Engineer: The target is the PRC barrel domain-containing ribosome maturation factor RimM from unclassified Elusimicrobiota, possibly just one domain: MWKVSELAGSRVETTDGMFLGLLTDVIPTGANDVFVVRDEDREVLIPALKTVVVEVSIQDKKIVVKPPPGLLEIYAGPPGSGNPR

The starting nanobody, numbered sequentially rather than by an antibody scheme, is: EVQLVESGGGLVQAGGSLRLFCAASGFTSRIPLAAWLRQAPGKRREWVATIFFPDIIEYADSVKDRFTISRDNAKNTVSLQMNSLKPEDTAIYFCARYRRSRGRSHSDKWLYWGQGTQVTVSS

Predicted structure:
């Protein structure tokens, strides 16, 4: 599969074209890895499941994901918490 | 400051059940990633189950359909229900939690675990 050094710095986007951030680390969990994706102060954890990771381009430094329903909402927070661009 | 305490272990006959609990302090109430691992005498620590917020749950093949991982965000706890226990399940069980990264807190450690709780399954 991939090594963290090959993926670090990759742009991570959803299939809908939403930019989630840059991949900064990979957490091994025993089953599937978890991508740590950061955009400024925001950190999003993406499970690297075959149903979630749609495309990986090491050459283009690009990863495309289809996050499971409900996942991104936990990082949006309540309306008052704010999540500026 | 970050502390994980596993509990609920004990001696049980084969075919029996136990429920393990993992209490945490120093973590927020929202838990994006938690896991259970175990280590039998003379063996390497092995992965048992992982729960990723909100509903992504995975089990090692050896425990699938017998063990159930769950969490209670209000109490900041993670549990492992173990049914149909076998002597091969005898081990020290460790709860592992992901430390949320906020700000500039560096960590080479992504998962933390406690001292473990002993589970012994007699034949």
């Amino acid at each position: 599969m991939w090594k963290v050094s090959e993926l670090a710095g990759s742009r991570v986007e959803t299939t809908d074209g939403m930019f989630l951030g840059l991949l900064t680390d990979v957490i091994p969990t025993g089953a599937n890895d978890v991508f740590v994706v950061r955009d400024e102060d925001r950190e999003v954890l993406i499970p690297a499941l075959k149903t979630v990771v749609v495309e990986v381009s090491i050459q283009d430094k690009k990863i495309v994901v289809k996050p499971p329903p409900g996942l991104l909402e936990i990082y949006a927070g309540p309306p008052g918490s704010g999540n500026p661009r | 400051e970050v502390q994980l305490v596993e509990s609920g272990g004990g001696l049980v006959q084969a075919g029996g059940s136990l429920r393990l609990f993992c209490a945490a302090s120093g973590f927020t109430s929202r838990i994006p990633l938690a896991a259970w691992l175990r280590q039998a005498p003379g063996k390497r620590r092995e992965w048992v189950a992982t729960i990723f917020f909100p509903d992504i749950i995975e089990y090692a093949d050896s425990v699938k359909d017998r063990f159930t991982i769950s969490r209670d965000n209000a109490k900041n706890t993670v549990s492992l229900q173990m049914n149909s226990l076998k002597p091969e399940d005898t081990a020290i069980y460790f709860c592992a939690r992901y430390r949320r990264s906020r700000g500039r807190s560096h960590s080479d450690k992504w998962l933390y675990w406690g001292q473990g709780t002993q589970v012994t399954v007699s034949s």

How does it sit?

Analyst: All structures and effects here are computed predictions and may not match real binding. In CDR2, binder F52 lies against target V34, L45, P47 and L71, while binder F53 and P54 meet the target's helical I74 and L71. Binder W47, T50 and E58 hold the target's T29–N32 loop. In CDR3, Y98 and W110 cover target I27 and hydrogen-bond to target E43 and D25, respectively.

Engineer: Would swapping the parent for the F52L variant improve our hit?

Analyst: No, it's predicted to be a lateral change. Leucine keeps target L45 and P47 but loses V34 and L71. Binder R100 gains a salt bridge to target E43 while nearing the like-charged R38. The parent stays.

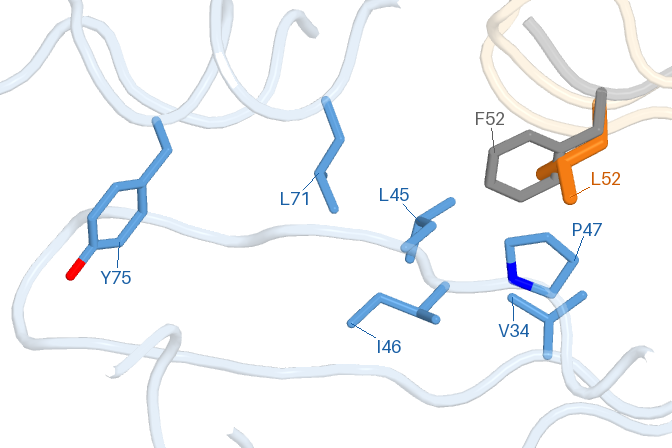
F52L, old side chain gray and new orange, with target V34, L45, P47 and L71 in blue. Only one of the repeated predictions is pictured each time, with dashes for its possible hydrogen bonds; some don't hold up in repeat predictions, and the text doesn't count them.

Engineer: Would you expect T50I+F53Y+Y98W to destabilise the complex?

Analyst: Yes, it is likely destabilised. Isoleucine lacks the hydroxyl that binder T50 offers the target's T29 backbone, and tryptophan lacks the one Y98 offers target E43. No reliable pose emerges, so the cause is uncertain.

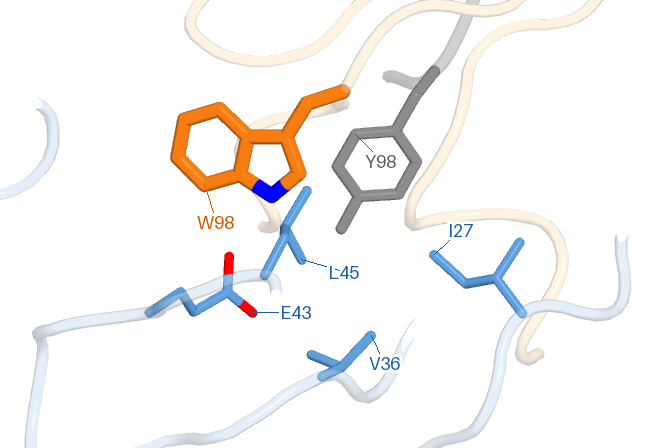
Y98W beside target I27, V36, E43 and L45.

Engineer: With W110Y, does the binder hold on any differently?

Analyst: Not really; the predicted hold is the same. Tyrosine still lies against target D25 and I27, trading the D25 hydrogen bond for contact with V36. It isn't carried forward.

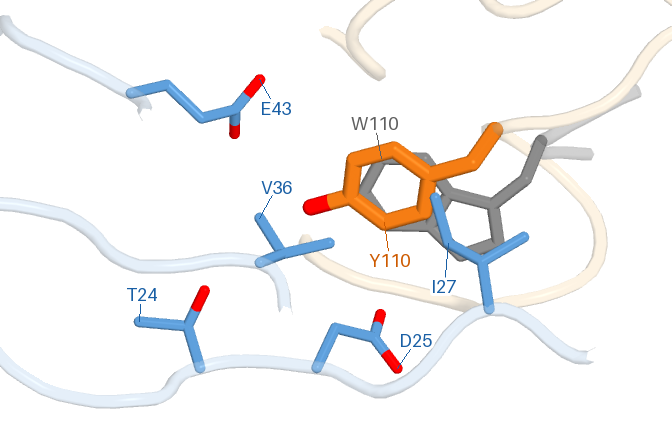
W110Y beside target D25, I27 and V36.

Engineer: Would P32V+E58Y+W110N improve on the parent?

Analyst: No, it's a predicted setback. The original residues touch target L45, the A31–N32 pair, and D25 and I27, respectively. Asparagine may cover I27 poorly, but this variant can't be placed with confidence.

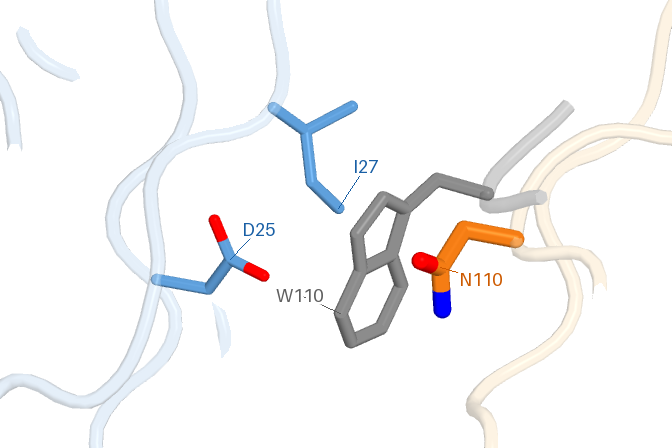
W110N, laid onto the parent's pose, beside target D25 and I27.

Engineer: Should F53Y+S101G+K109R destabilise the complex?

Analyst: No, stability likely stays the same. Tyrosine touches target I74 as phenylalanine does, and glycine gives up only glancing contacts with target R38 and E43. Binder R109 and R100 approach the positive target R38. The parent is unchanged.

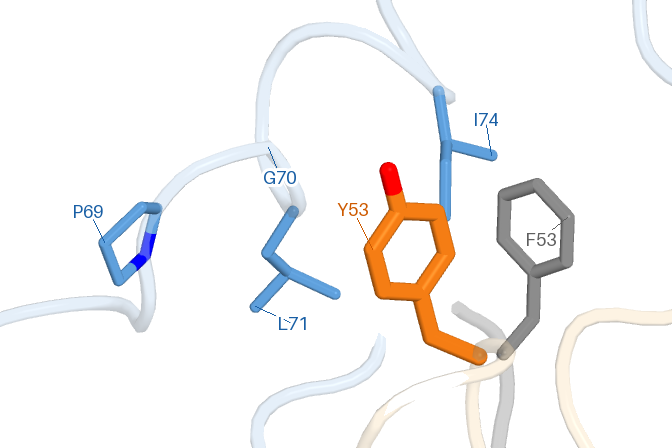
F53Y beside target G70, L71 and I74.

Engineer: Does Y98R change the hold?

Analyst: Yes, the binder is predicted to lose hold. Tyrosine covers target I27 and L45 while bonding to E43. Arginine could pair with that glutamate, but no dependable pose appears, suggesting charge can't replace the ring's packing.

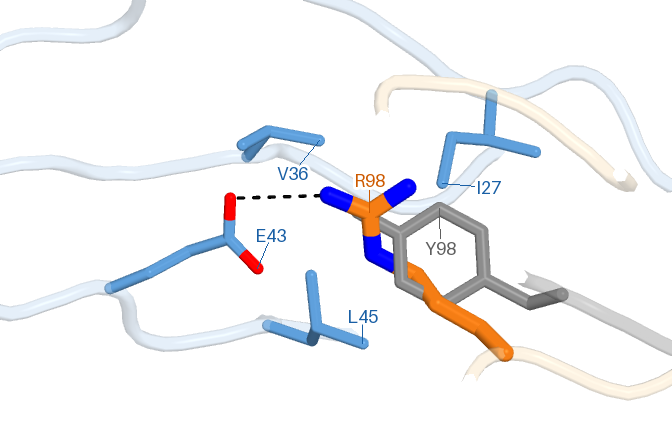
Y98R beside target I27, E43 and L45.

Engineer: Would T50S+E58Q+W110V give us a better hit?

Analyst: No, a setback is expected. Serine and glutamine could still hydrogen-bond to the target loop, whereas valine can't reproduce tryptophan's bond to target D25. With the placement unresolved, no single mutation takes the blame.

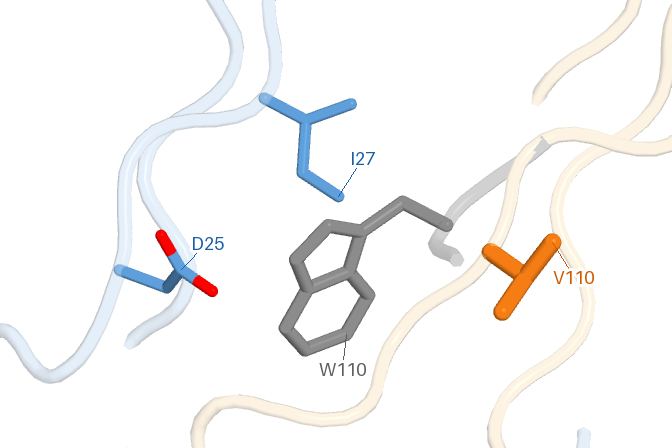
W110V beside target D25 and I27.

Engineer: Would you expect P54L+E58W+S101G to destabilise the complex?

Analyst: No, it is likely stabilised, and this becomes the parent. Where glutamate meets only target A31 and N32, tryptophan also spreads over T29, V34, P47 and L49 and hydrogen-bonds to T29. Binder W47 moves its backbone bond from target T29 to P28. Binder position 54 lets go of target L71, and G101 only grazes target R38. This step alone can't apportion credit.

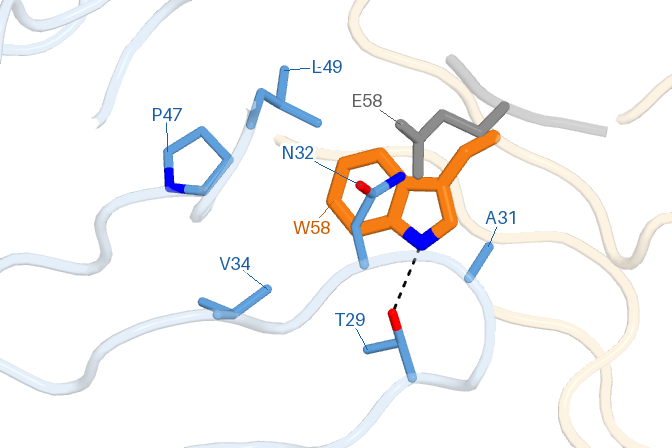
E58W beside target T29, N32, V34, P47 and L49.

Engineer: If we swap in W58N, is the hold any different?

Analyst: Yes, the predicted hold weakens. Asparagine keeps only target A31 and a hydrogen bond to N32, leaving the hydrophobic V34, P47 and L49. Binder W110 also loses its bond to target D25.

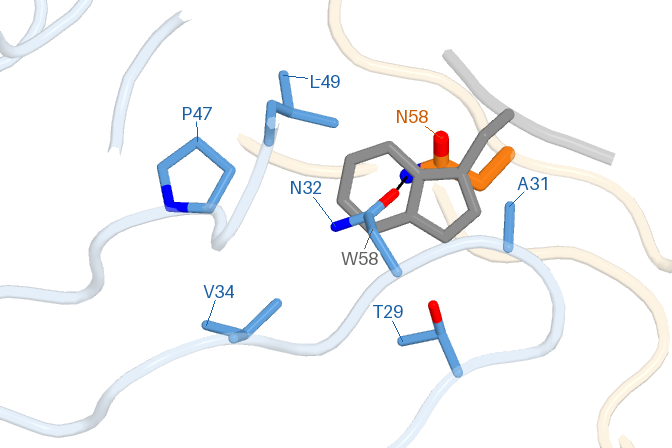
W58N beside target A31, N32, V34 and P47.

Engineer: Would reverting with W58E improve the parent?

Analyst: No, it's a computed setback. Glutamate makes just a hydrogen bond to target N32. Since binder L54 and G101 remain, this isolates tryptophan's benefit, which probably comes from burying the nonpolar patch beside the loop.

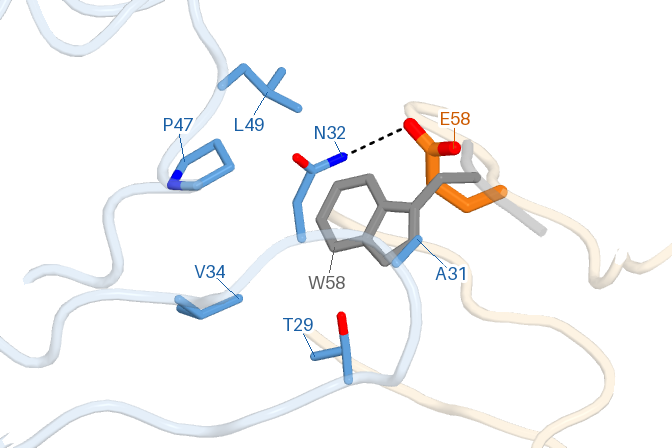
W58E beside target N32, V34, P47 and L49.

Engineer: Is F53V likely to destabilise the complex?

Analyst: No, it is likely stabilised, and valine is carried forward. It keeps target L71 and I74 while dropping G70, and binder L54 now reaches both of those side chains. The smaller residue may let its neighbour settle against the helix.

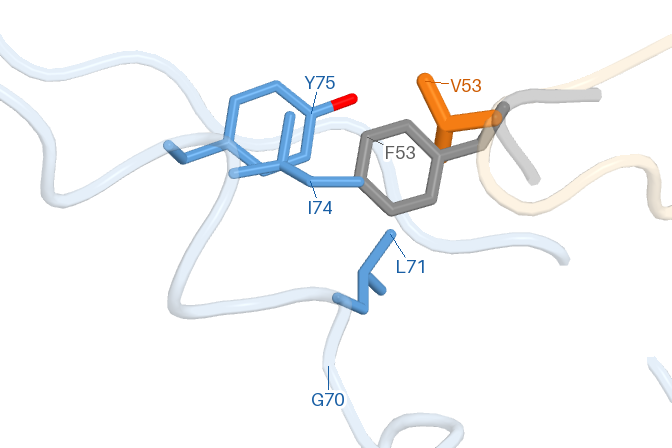
F53V beside target G70, L71, I74 and Y75.

Engineer: Does the binder hold differently with R100P?

Analyst: Not really; the modelled hold is as before. Arginine's salt bridge to target E43 and bond to the D41 backbone give way to a proline contact with target N83. Those polar links seem dispensable, though the parent keeps arginine.

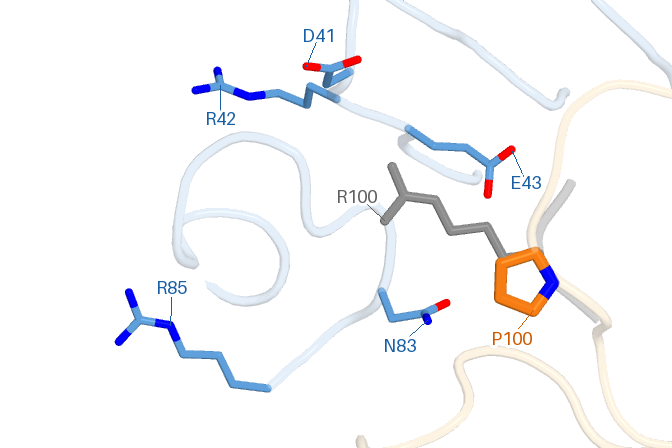
R100P beside target D41, E43 and N83.

Engineer: Would R99N be an improvement?

Analyst: No, it's a lateral change in the predictions. Neither residue consistently touches the target, and the parent stands.

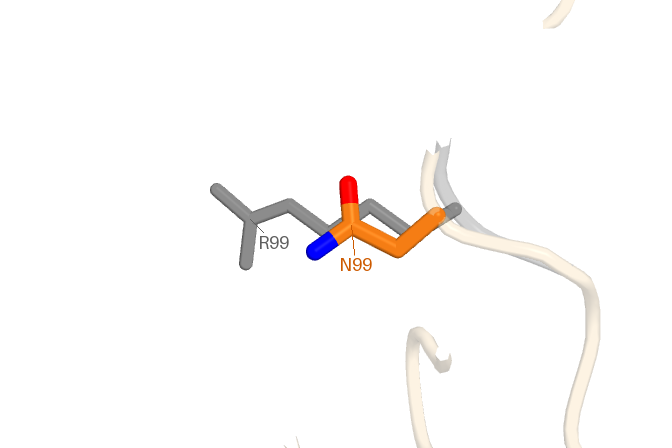
R99N, with no target residue near enough to draw.

Engineer: Would you expect F52W+G103E+W110H to destabilise the complex?

Analyst: Yes, likely severely. Tryptophan may crowd the spot where phenylalanine meets target V34, L45 and P47. Glutamate may disturb glycine's backbone bond to target R38, and histidine offers less surface to target D25, I27 and P28. Without a trustworthy pose, these remain guesses.

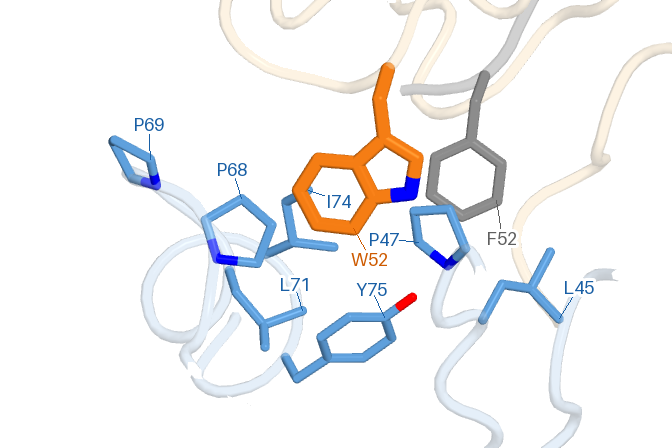
F52W beside target L45, P47, L71 and Y75.

Engineer: Does G101Q alter the hold?

Analyst: Not really; it's expected to match the parent, which stays. A faint contact with target R38 becomes a hydrogen bond through the binder's backbone, with no evident role for the new side chain.

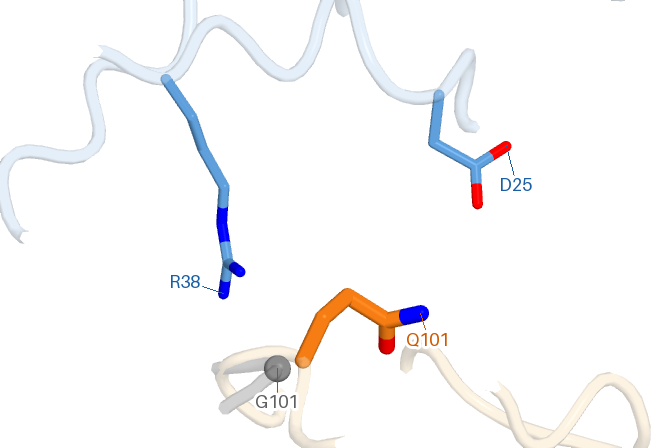
G101Q beside target D25 and R38.

Engineer: Would F52L improve the current parent?

Analyst: Yes, it's a predicted improvement, and it is kept. Leucine retains target V34 and P47 and gives up L45, which binder L33 picks up. Binder V53 gains target Y75, and binder R100 rests against target D41. The same mutation is neutral in the starting design, so its value apparently depends on the intervening changes.

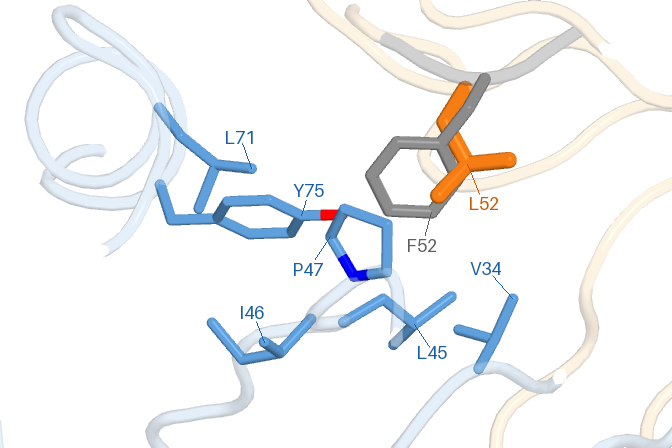
F52L beside target V34, L45, P47 and Y75.

Engineer: Should P32L+V53Y+W58E destabilise the complex?

Analyst: Yes, it is likely much less stable. The binder shifts, and its L32 only brushes target L45, where proline meets both L45 and Y75. Tyrosine bonds to the target's L45 backbone but leaves L71 and Y75, and glutamate hardly reaches target N32 and L49. Losing tryptophan probably contributes, given its effect alone.

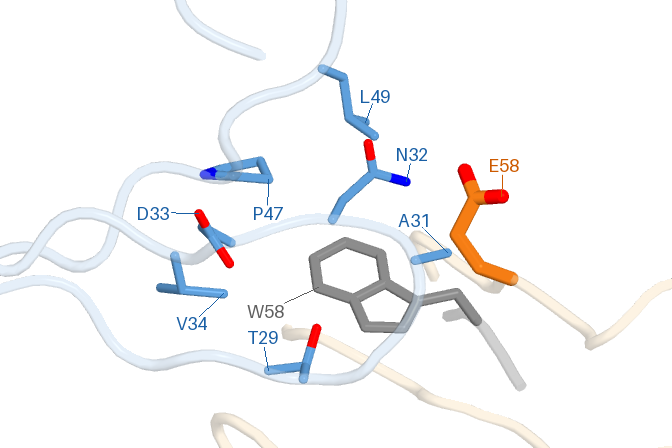
W58E beside target T29, N32, V34 and L49.

Engineer: Which design comes out best overall?

Analyst: The one carrying F52L+F53V+P54L+E58W+S101G. It is predicted to be far better than the start, with moderate confidence in its interface: EVQLVESGGGLVQAGGSLRLFCAASGFTSRIPLAAWLRQAPGKRREWVATILVLDIIWYADSVKDRFTISRDNAKNTVSLQMNSLKPEDTAIYFCARYRRGRGRSHSDKWLYWGQGTQVTVSS

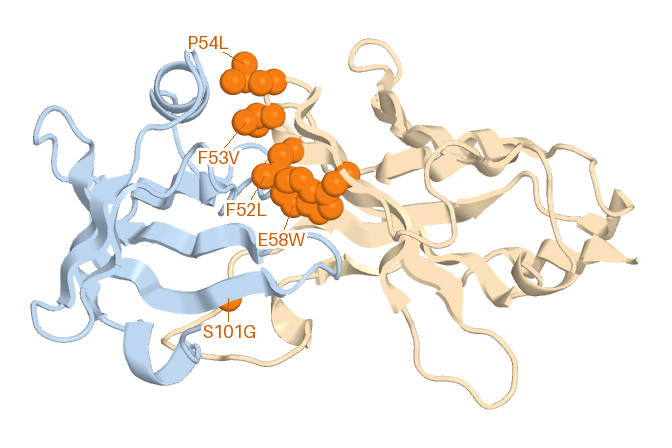
The final complex, target pale blue and binder pale orange, with mutated side chains as orange spheres.

Engineer: What does this target want from a binder?

Analyst: The predictions favor a hydrophobic CDR2 with bulk in particular places. Tryptophan at binder position 58 covers target V34, P47 and L49 while bonding to T29. Alongside it, smaller aliphatic residues do better than phenylalanine: leucine at 52, and valine at 53 against the target helix. Binder L54 joins them, though its own contribution is never isolated.

They also favor keeping aromatics over target I27: tyrosine at binder 98, and tryptophan or tyrosine at 110, where other replacements appear only in combinations. Binder positions 99 to 101 tolerate the changes tried. Avoid glutamate or asparagine at 58 and arginine at 98, which give up an aromatic face over the target's nonpolar side chains.